Side-chain replacements in a minibinder against a histidine kinase/HSP90-like ATPase domain

The target is a histidine kinase/HSP90-like ATPase domain-containing protein from Streptosporangiaceae.

Target sequence: MTATGDRRWPITSDLAGLRERIQLSATRAGLSGERLDNLLIAANEAAINVLEHGGGSGTVSIWQDDSFLTVDVTDSVGSLKPQDAVRGRPERGASRGFGLWLMSQLCDQLNIHQGPDGSRVRLRMRLHPSGS

Starting binder: SREEIVREYAEIIVEGVRQGYSKRLLKRYFNVTMREFLRQQGVDFEKMEEVVDKAFEKVLEIKGSSKEEQVEVVVKLLEEVVEAS

The two are predicted to dock like this:
Amino acid sequence: MTATGDRRWPITSDLAGLRERIQLSATRAGLSGERLDNLLIAANEAAINVLEHGGGSGTVSIWQDDSFLTVDVTDSVGSLKPQDAVRGRPERGASRGFGLWLMSQLCDQLNIHQGPDGSRVRLRMRLHPSGS
Amino acid sequence: SREEIVREYAEIIVEGVRQGYSKRLLKRYFNVTMREFLRQQGVDFEKMEEVVDKAFEKVLEIKGSSKEEQVEVVVKLLEEVVEAS
């Protein structure tokens, strides 16, 4: 259908397909190695959060500017609050917060925005070495 | 308890395999989530990667089994590595 330029798509249970699409864009932006792997894992956790806790539907978008590659993962129900992005590792045995903690360990930035149309998890990877 | 920690990590590994992670991505996932715990148990990193390789193969061998059965297989693998250290 759309040949190129489509940077936004729906979240489905095909998580491997989601990772493949992100990998293509991230590789073109110059991400590789462990940093690429980190982004793929983080995006996977964000998508699971939508499927399991965010109403079961949402979208992924990927875009870049001069400084960052950004993956936005949205749900339509507003399941997450900004303060969820600053939680520490959950206690052993806790059922919540592990994915968000993991995203925060894997990405250069993790932000959550909550609005009338839902919540958005924003994952960012610097495209240049930190402190350069 | 130690048994609960091992089960939690087995669940993490099994979930990663069920989500279609490659061995490389699963090793990264494993390293981020549980390396410090296994290091504290005296497990060196070579044994840690061996556990992930074995778990990946074992879970795939029984991919038609329940998640609970897969977790029990990985629990046994983790217990063997922890006890051998």
């Amino acid at each position: 259908m759309t040949a190129t330029g489509d940077r936004r798509w729906p979240i489905t249970s095909d998580l491997a397909g989601l990772r493949e699409r992100i990998q293509l864009s991230a590789t073109r932006a110059g991400l590789s190695g462990e940093r690429l792997d980190n982004l793929l894992i983080a995006a996977n956790e964000a998508a699971i959060n939508v499927l399991e806790h965010g109403g079961g539907s949402g979208t992924v978008s990927i875009w870049q500017d001069d400084s960052f590659l950004t993956v936005d993962v949205t749900d339509s129900v507003g399941s997450l609050k900004p303060q969820d992005a600053v939680r520490g590792r959950p206690e052993r045995g806790a059922s919540r917060g592990f994915g968000l903690w993991l995203m925060s360990q894997l990405c250069d930035q993790l932000n959550i925005h909550q609005g009338p149309d839902g919540s958005r998890v924003r994952l960012r990877m610097r495209l240049h070495p930190s402190g350069s | 308890s130690r048994e609960e920690i091992v089960r939690e990590y087995a669940e993490i590994i099994v979930e990663g395999v069920r989500q279609g992670y490659s061995k490389r991505l699963l090793k990264r996932y494993f390293n981020v989530t549980m390396r410090e715990f296994l290091r504290q148990q005296g497990v060196d990193f070579e044994k840690m990667e061996e556990v992930v390789d074995k778990a990946f193969e074992k879970v795939l061998e029984i991919k038609g089994s329940s998640k609970e059965e897969q977790v029990e297989v990985v629990v046994k693998l983790l217990e063997e590595v922890v006890e051998a250290s």

All structures and effects on binding here are computational predictions, not measurements.

Step 1 looks at the binder replacements Arg24Gln and Arg28Met. The predicted call is much weaker binding. In the parent sequence, Arg24 forms a salt bridge with target Asp37, while Arg28 pairs with target Glu34 and hydrogen bonds to Asn38. The variant has no reliable placement, plausibly because neutral side chains complement this acidic patch less well.

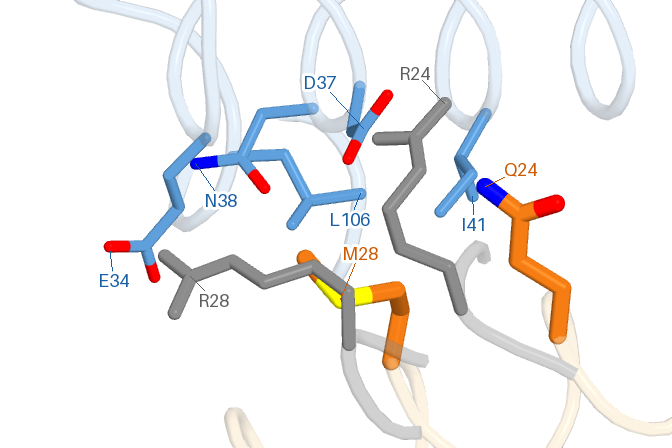
Arg24Gln and Arg28Met near target Glu34, Asp37 and Asn38, with old side chains gray, new ones orange and target residues blue. Throughout, dashed lines are the polar contacts of just the one model drawn; the text goes by what most predictions agree on, which may be fewer bonds.

As a result of Glu8Asp, Tyr21Asp, Tyr29Ile and Val32Arg in step 2, predicted affinity falls sharply. Binder Tyr21 normally rests against target Arg19 and Asn44, Tyr29 against Ile41 and Leu102, and Val32 against Leu102 and Leu106. No convincing complex emerges. Putting charges into these packing positions is a likely cause.

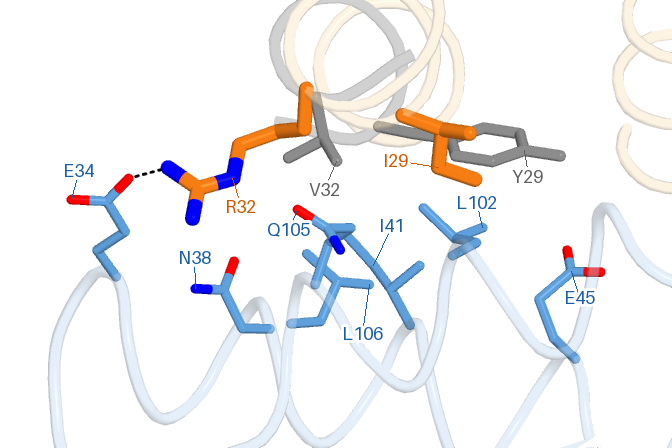
Val32Arg and Tyr29Ile beside target Ile41, Leu102 and Leu106.

Step 3, Tyr29Phe with Val32Leu, comes out worse than the parent sequence in the prediction. Both keep their hydrophobic partners, but Phe29 lacks the hydroxyl that bonds to target Glu45, and binder Thr33 loses touch with target Leu102. Either the missing bond or the bulkier leucine could be responsible.

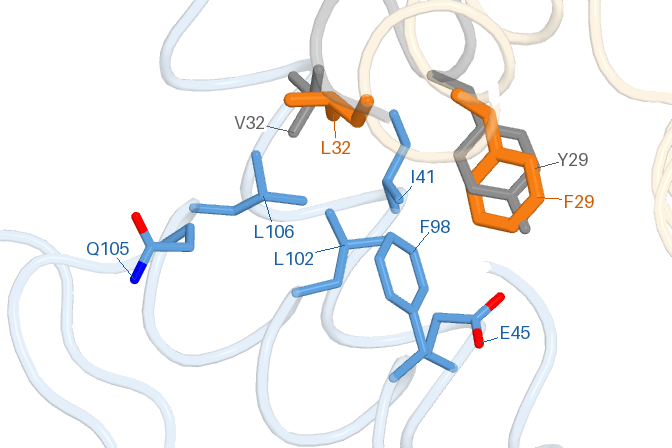
Val32Leu and Tyr29Phe with target Ile41, Glu45, Leu102 and Leu106.

According to the prediction, the step 4 variant, Arg28Glu with Thr33Val, binds far worse than the parent sequence. Its position on the target is uncertain. Glu28 would face target Glu34 and Asp37 with a like charge, which probably repels, though altering Thr33 beside target Phe98 and Leu102 may contribute.

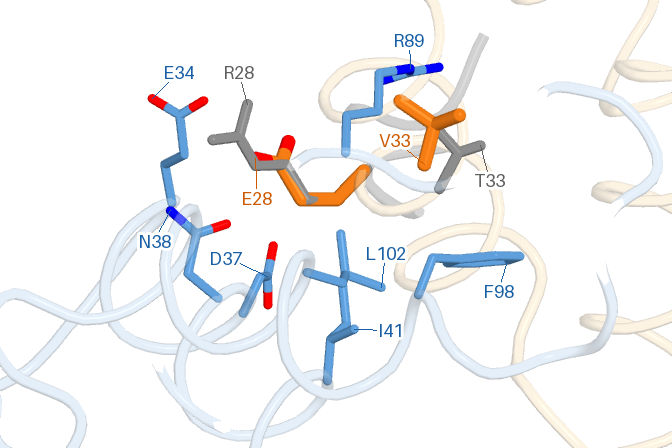
Arg28Glu and Thr33Val near target Glu34, Asp37, Phe98 and Leu102.

For Ser1Thr and Arg28Asn in step 5, the computed call is a large loss of binding. Binder position 1 has no lasting contact either way. Asn28 keeps the hydrogen bond to target Asn38 but gives up the Glu34 salt bridge and the packing along Glu34, Asp37 and Ile41, suggesting that this bond alone is insufficient.

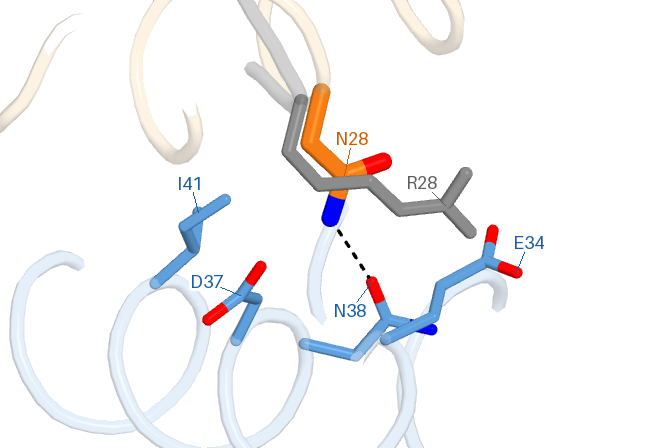
Arg28Asn with target Glu34, Asp37, Asn38 and Ile41.

With Glu8Gly and Leu25Glu in step 6, modelled affinity drops steeply. Binder Glu8 only grazes target Arg92, but Leu25 sits against Asp37, Leu40 and Ile41. Glu25 trades that packing for a salt bridge to target Arg19, apparently a poor exchange. Glycine may also destabilize the binder's first helix.

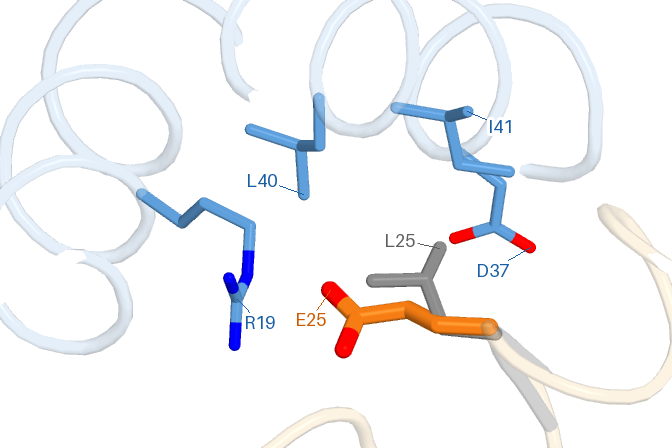
Leu25Glu among target Arg19, Asp37, Leu40 and Ile41.

Step 7 combines Tyr9Glu, Arg24Asp, Arg28His and Tyr29Leu, and is predicted to be better, so it becomes the parent sequence. His28 preserves the arginine's packing and its bond to target Asn38. Leu29 retains only target Ile41, which binder Tyr21 now also reaches. Glu9 and Asp24 have no stable partners. The salt bridges to target Glu34 and Asp37 and the bond to Glu45 all disappear, so the contacts do not explain the gain.

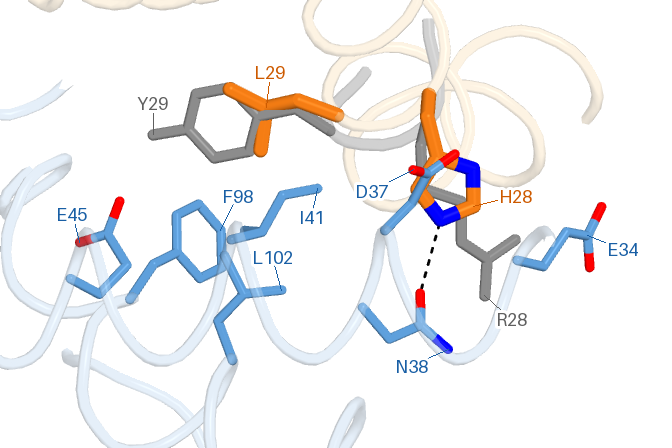
Arg28His and Tyr29Leu near target Glu34, Asn38, Ile41 and Glu45.

The step 8 variant, carrying Glu8Leu, Gln19Asn, His28Met and Leu29Val, is expected to bind much less well than the parent sequence. It finds no dependable binding mode. Binder Gln19 normally lies against target Leu15 and Ile48 and hydrogen bonds to Asn44. Asparagine may be too short for that, and Met28 cannot reproduce histidine's bond to target Asn38.

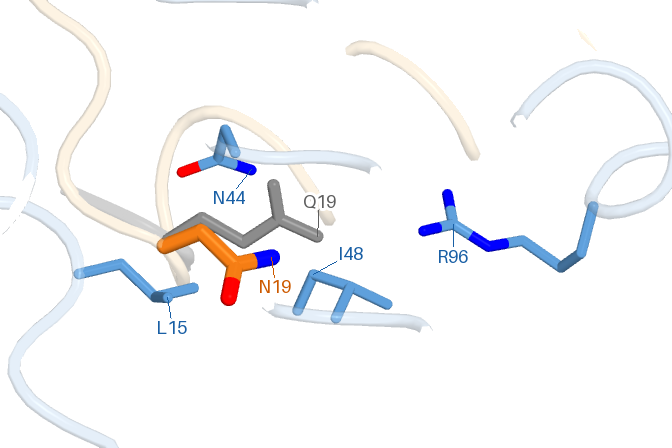
Gln19Asn, overlaid on the parent's pose, near target Leu15, Asn44 and Ile48.

Step 9 tries Glu8Met, Glu11Asn, Gln19Glu and Leu25Trp. The predicted call is greatly reduced binding. The model cannot settle on a complex, so explanations are tentative: Glu19 replaces a neutral amide with a charge beside target Leu15 and Ile48, and tryptophan may not fit against target Asp37 and Ile41.

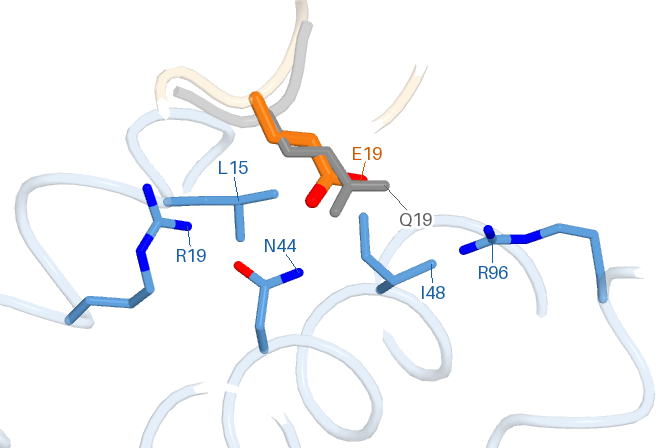
Gln19Glu, superimposed on the parent's pose, near target Leu15, Arg19 and Asn44.

As a result of Glu15Leu, Gln19Arg, His28Arg and Thr33Val in step 10, computed affinity decreases greatly. Binder Arg28 regains target Glu34, while positions 15 and 33 make little or no contact. Binder Arg19 finds a salt bridge to target Glu45 but loses Leu15, the bond to Asn44 and the backbone bond to target Arg19. Those losses seem to outweigh the new charge pairs.

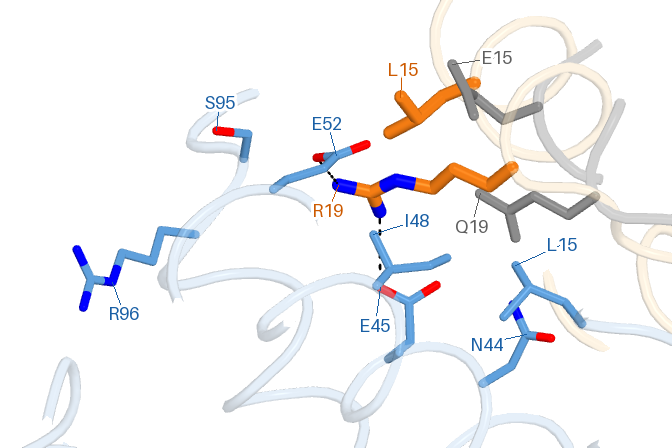
Gln19Arg and Glu15Leu near target Leu15, Asn44, Glu45 and Ile48.

Step 11, Glu15Ala with Leu29Ala, is far worse than the parent sequence by prediction. Binder position 15 stays out of the interface, and Ala29 still touches target Ile41. The contacts show no obvious cause, though alanine presumably fills the space less completely.

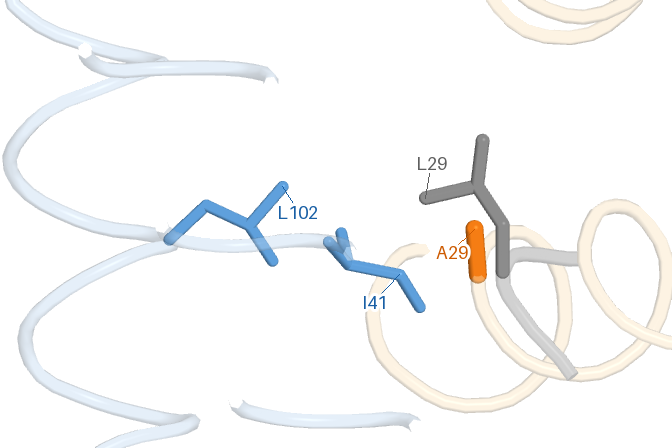
Leu29Ala beside target Ile41 and Leu102.

According to the prediction, Glu11Val with Leu25Val in step 12 binds much worse than the parent sequence. Binder position 11 has no steady partner. Val25 keeps target Ile41 but loses Asp37, while binder Gln19 leaves target Leu15 and Ile48 and Gly20 loses its backbone bond to target Arg19. The shorter, branched valine may unsettle the neighboring loop.

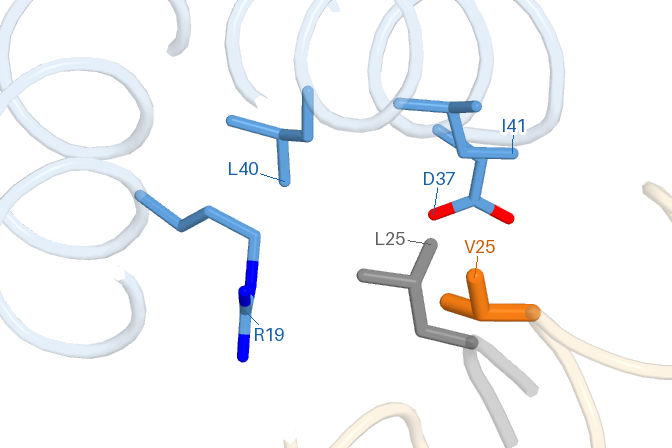
Leu25Val with target Arg19, Asp37, Leu40 and Ile41.

Step 13 looks at Asp24Arg and His28Arg. The predicted call is enhanced binding, and this becomes the parent sequence. The arginines restore the salt bridges to target Asp37 and Glu34, respectively, as suits an acidic surface. Binder Leu29 and Val32 also gain target Leu102, and Ile5 reaches target Arg92. In hindsight, the gain in step 7 probably comes from Glu9, Leu29 or both.

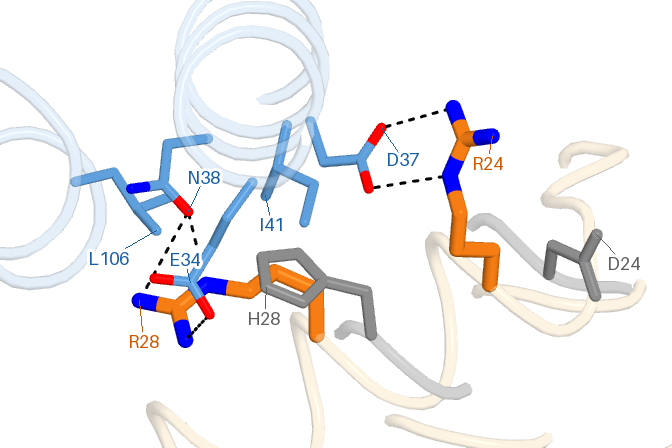
Asp24Arg and His28Arg facing target Glu34, Asp37 and Asn38.

Following Glu9Tyr and Val32Leu in step 14, expected affinity falls a long way. Binder Tyr9 only brushes target Arg89 and Arg92. Where Val32 meets target Leu102, Gln105 and Leu106, leucine keeps just Leu106. Together with step 3, this hints that leucine is too large here, although removing a negative charge near the target's arginines could also matter.

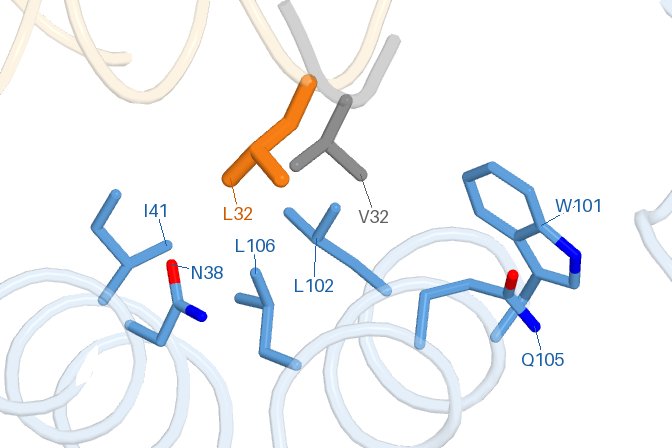
Val32Leu beside target Leu102, Gln105 and Leu106.

Step 15 brings Ile5Trp, Gln19Asp, Tyr21Ser and Arg24His, and is modelled as far worse than the parent sequence. No trustworthy arrangement appears. All these positions normally touch the target, and shortening both Gln19 and Tyr21 probably undermines the binder's hold around target Arg19 and Asn44.

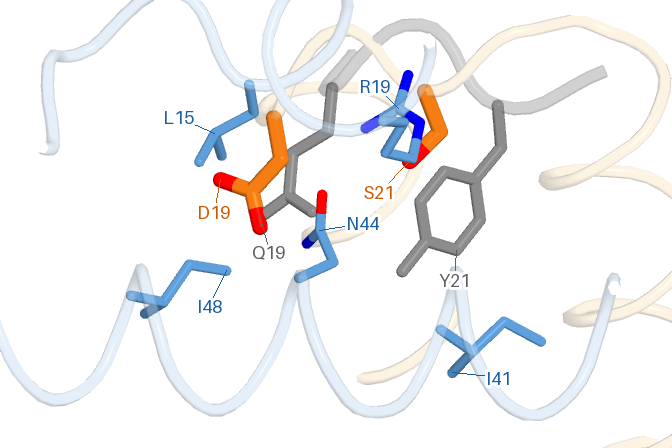
Gln19Asp and Tyr21Ser, placed on the parent's pose, near target Leu15, Arg19 and Asn44.

The step 16 variant, with Arg24Ala, Arg28Ile, Leu29Ala and Met34Glu, is predicted to bind far more weakly than the parent sequence. The salt bridges to target Asp37 and Glu34 go, as does the Asn38 bond, and Ala29 falls short of target Leu102. A new salt bridge from binder Glu34 to target Arg92 apparently cannot compensate.

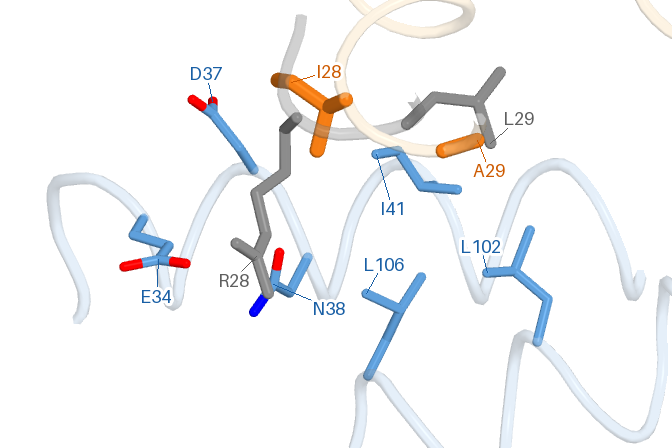
Arg28Ile and Leu29Ala near target Glu34, Asp37, Ile41 and Leu102.

For Glu8Asp, Ile12Leu, Tyr21Phe and Leu29Met in step 17, the predicted call is essentially unchanged binding, and the parent sequence stays. Binder Leu12 still meets target Phe98, Phe21 covers Arg19, Ile41 and Asn44, and Met29 reaches Ile41 and Leu102. Asp8 loses the salt bridge to target Arg92, and Phe21 the hydrogen bond to Asn44. Preserved packing seems to matter more than either link.

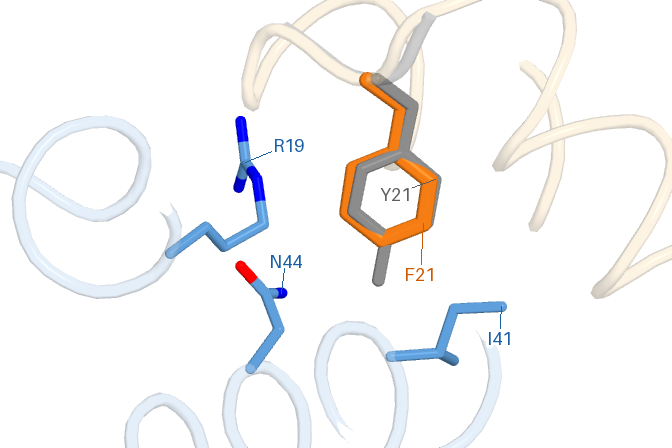
Tyr21Phe against target Arg19, Ile41 and Asn44.

As a result of Ile5Met, Tyr21Glu, Leu29Met and Thr33Ser in step 18, predicted affinity decreases sharply. The binder's placement becomes unreliable. Since Met29 is tolerated in step 17, suspicion falls elsewhere, especially on exchanging the ring that covers target Arg19, Ile41 and Asn44 for a charged side chain.

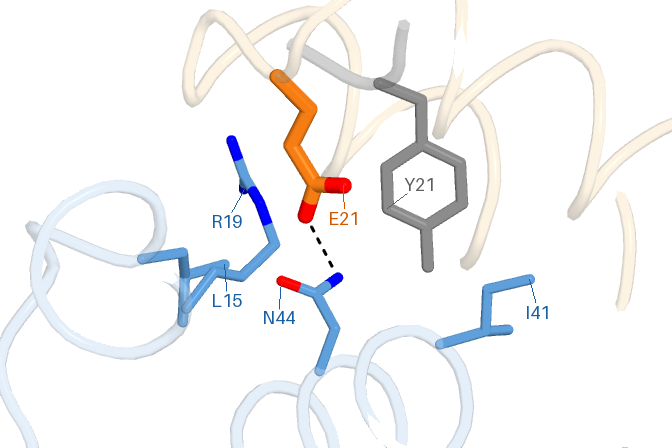
Tyr21Glu near target Arg19, Ile41 and Asn44.

Step 19, Thr33Val with Arg35Lys, is computed to be worse than the parent sequence. Binder Val33 keeps the backbone bond to target Arg89 and the contact with Phe98, and position 35 stays unengaged. Binder Glu8 loses its salt bridge to target Arg92, but step 17 tolerates that, so the cause is unclear.

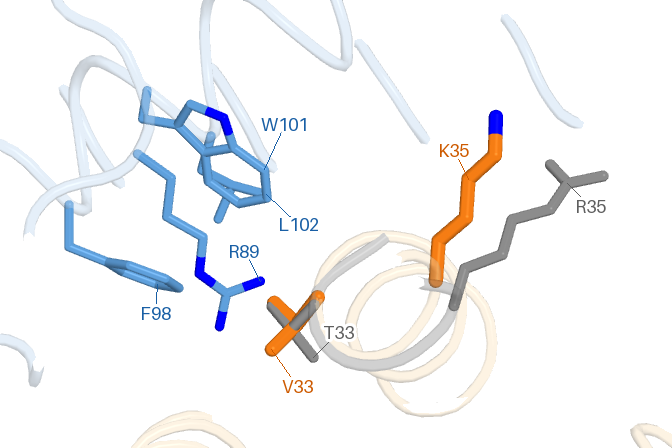
Thr33Val and Arg35Lys near target Arg89, Phe98 and Leu102.

The best design overall comes from step 13. It differs from the start only by Tyr9Glu and Tyr29Leu, yet is predicted to bind far better, with a confidently modelled interface.

Final binder: SREEIVREEAEIIVEGVRQGYSKRLLKRLFNVTMREFLRQQGVDFEKMEEVVDKAFEKVLEIKGSSKEEQVEVVVKLLEEVVEAS

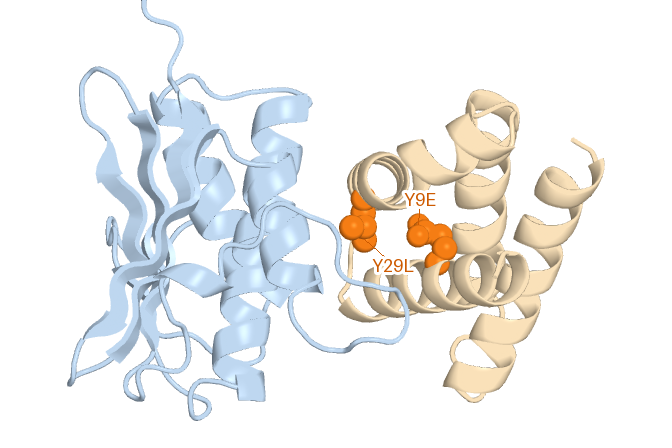
The whole final complex, with the target pale blue, the binder pale orange and side chains that differ from the start as orange spheres.

The predictions favor arginines at binder positions 24 and 28, facing target Asp37 and Glu34, although a design with Asp24 and His28 also fares well. They favor Gln19 and Gly20 at the start of the loop and an aromatic ring at 21, together gripping target Leu15, Arg19 and Asn44. The hydrophobic stretch across target Leu40, Ile41, Leu102 and Leu106 appears to want leucine at 25, leucine or methionine at 29 and valine at 32. Isoleucine or leucine at 12 and threonine at 33 cover target Phe98, while Ile5 and Glu8 meet target Arg92. Glu9 is worth keeping despite having no steady contact.

Since replacements always come in groups, these preferences are inferences. The predictions argue against charges at 19, 21 and 25, alanine at 29, larger side chains at 32, valine at 33, and giving up established packing for a new salt bridge.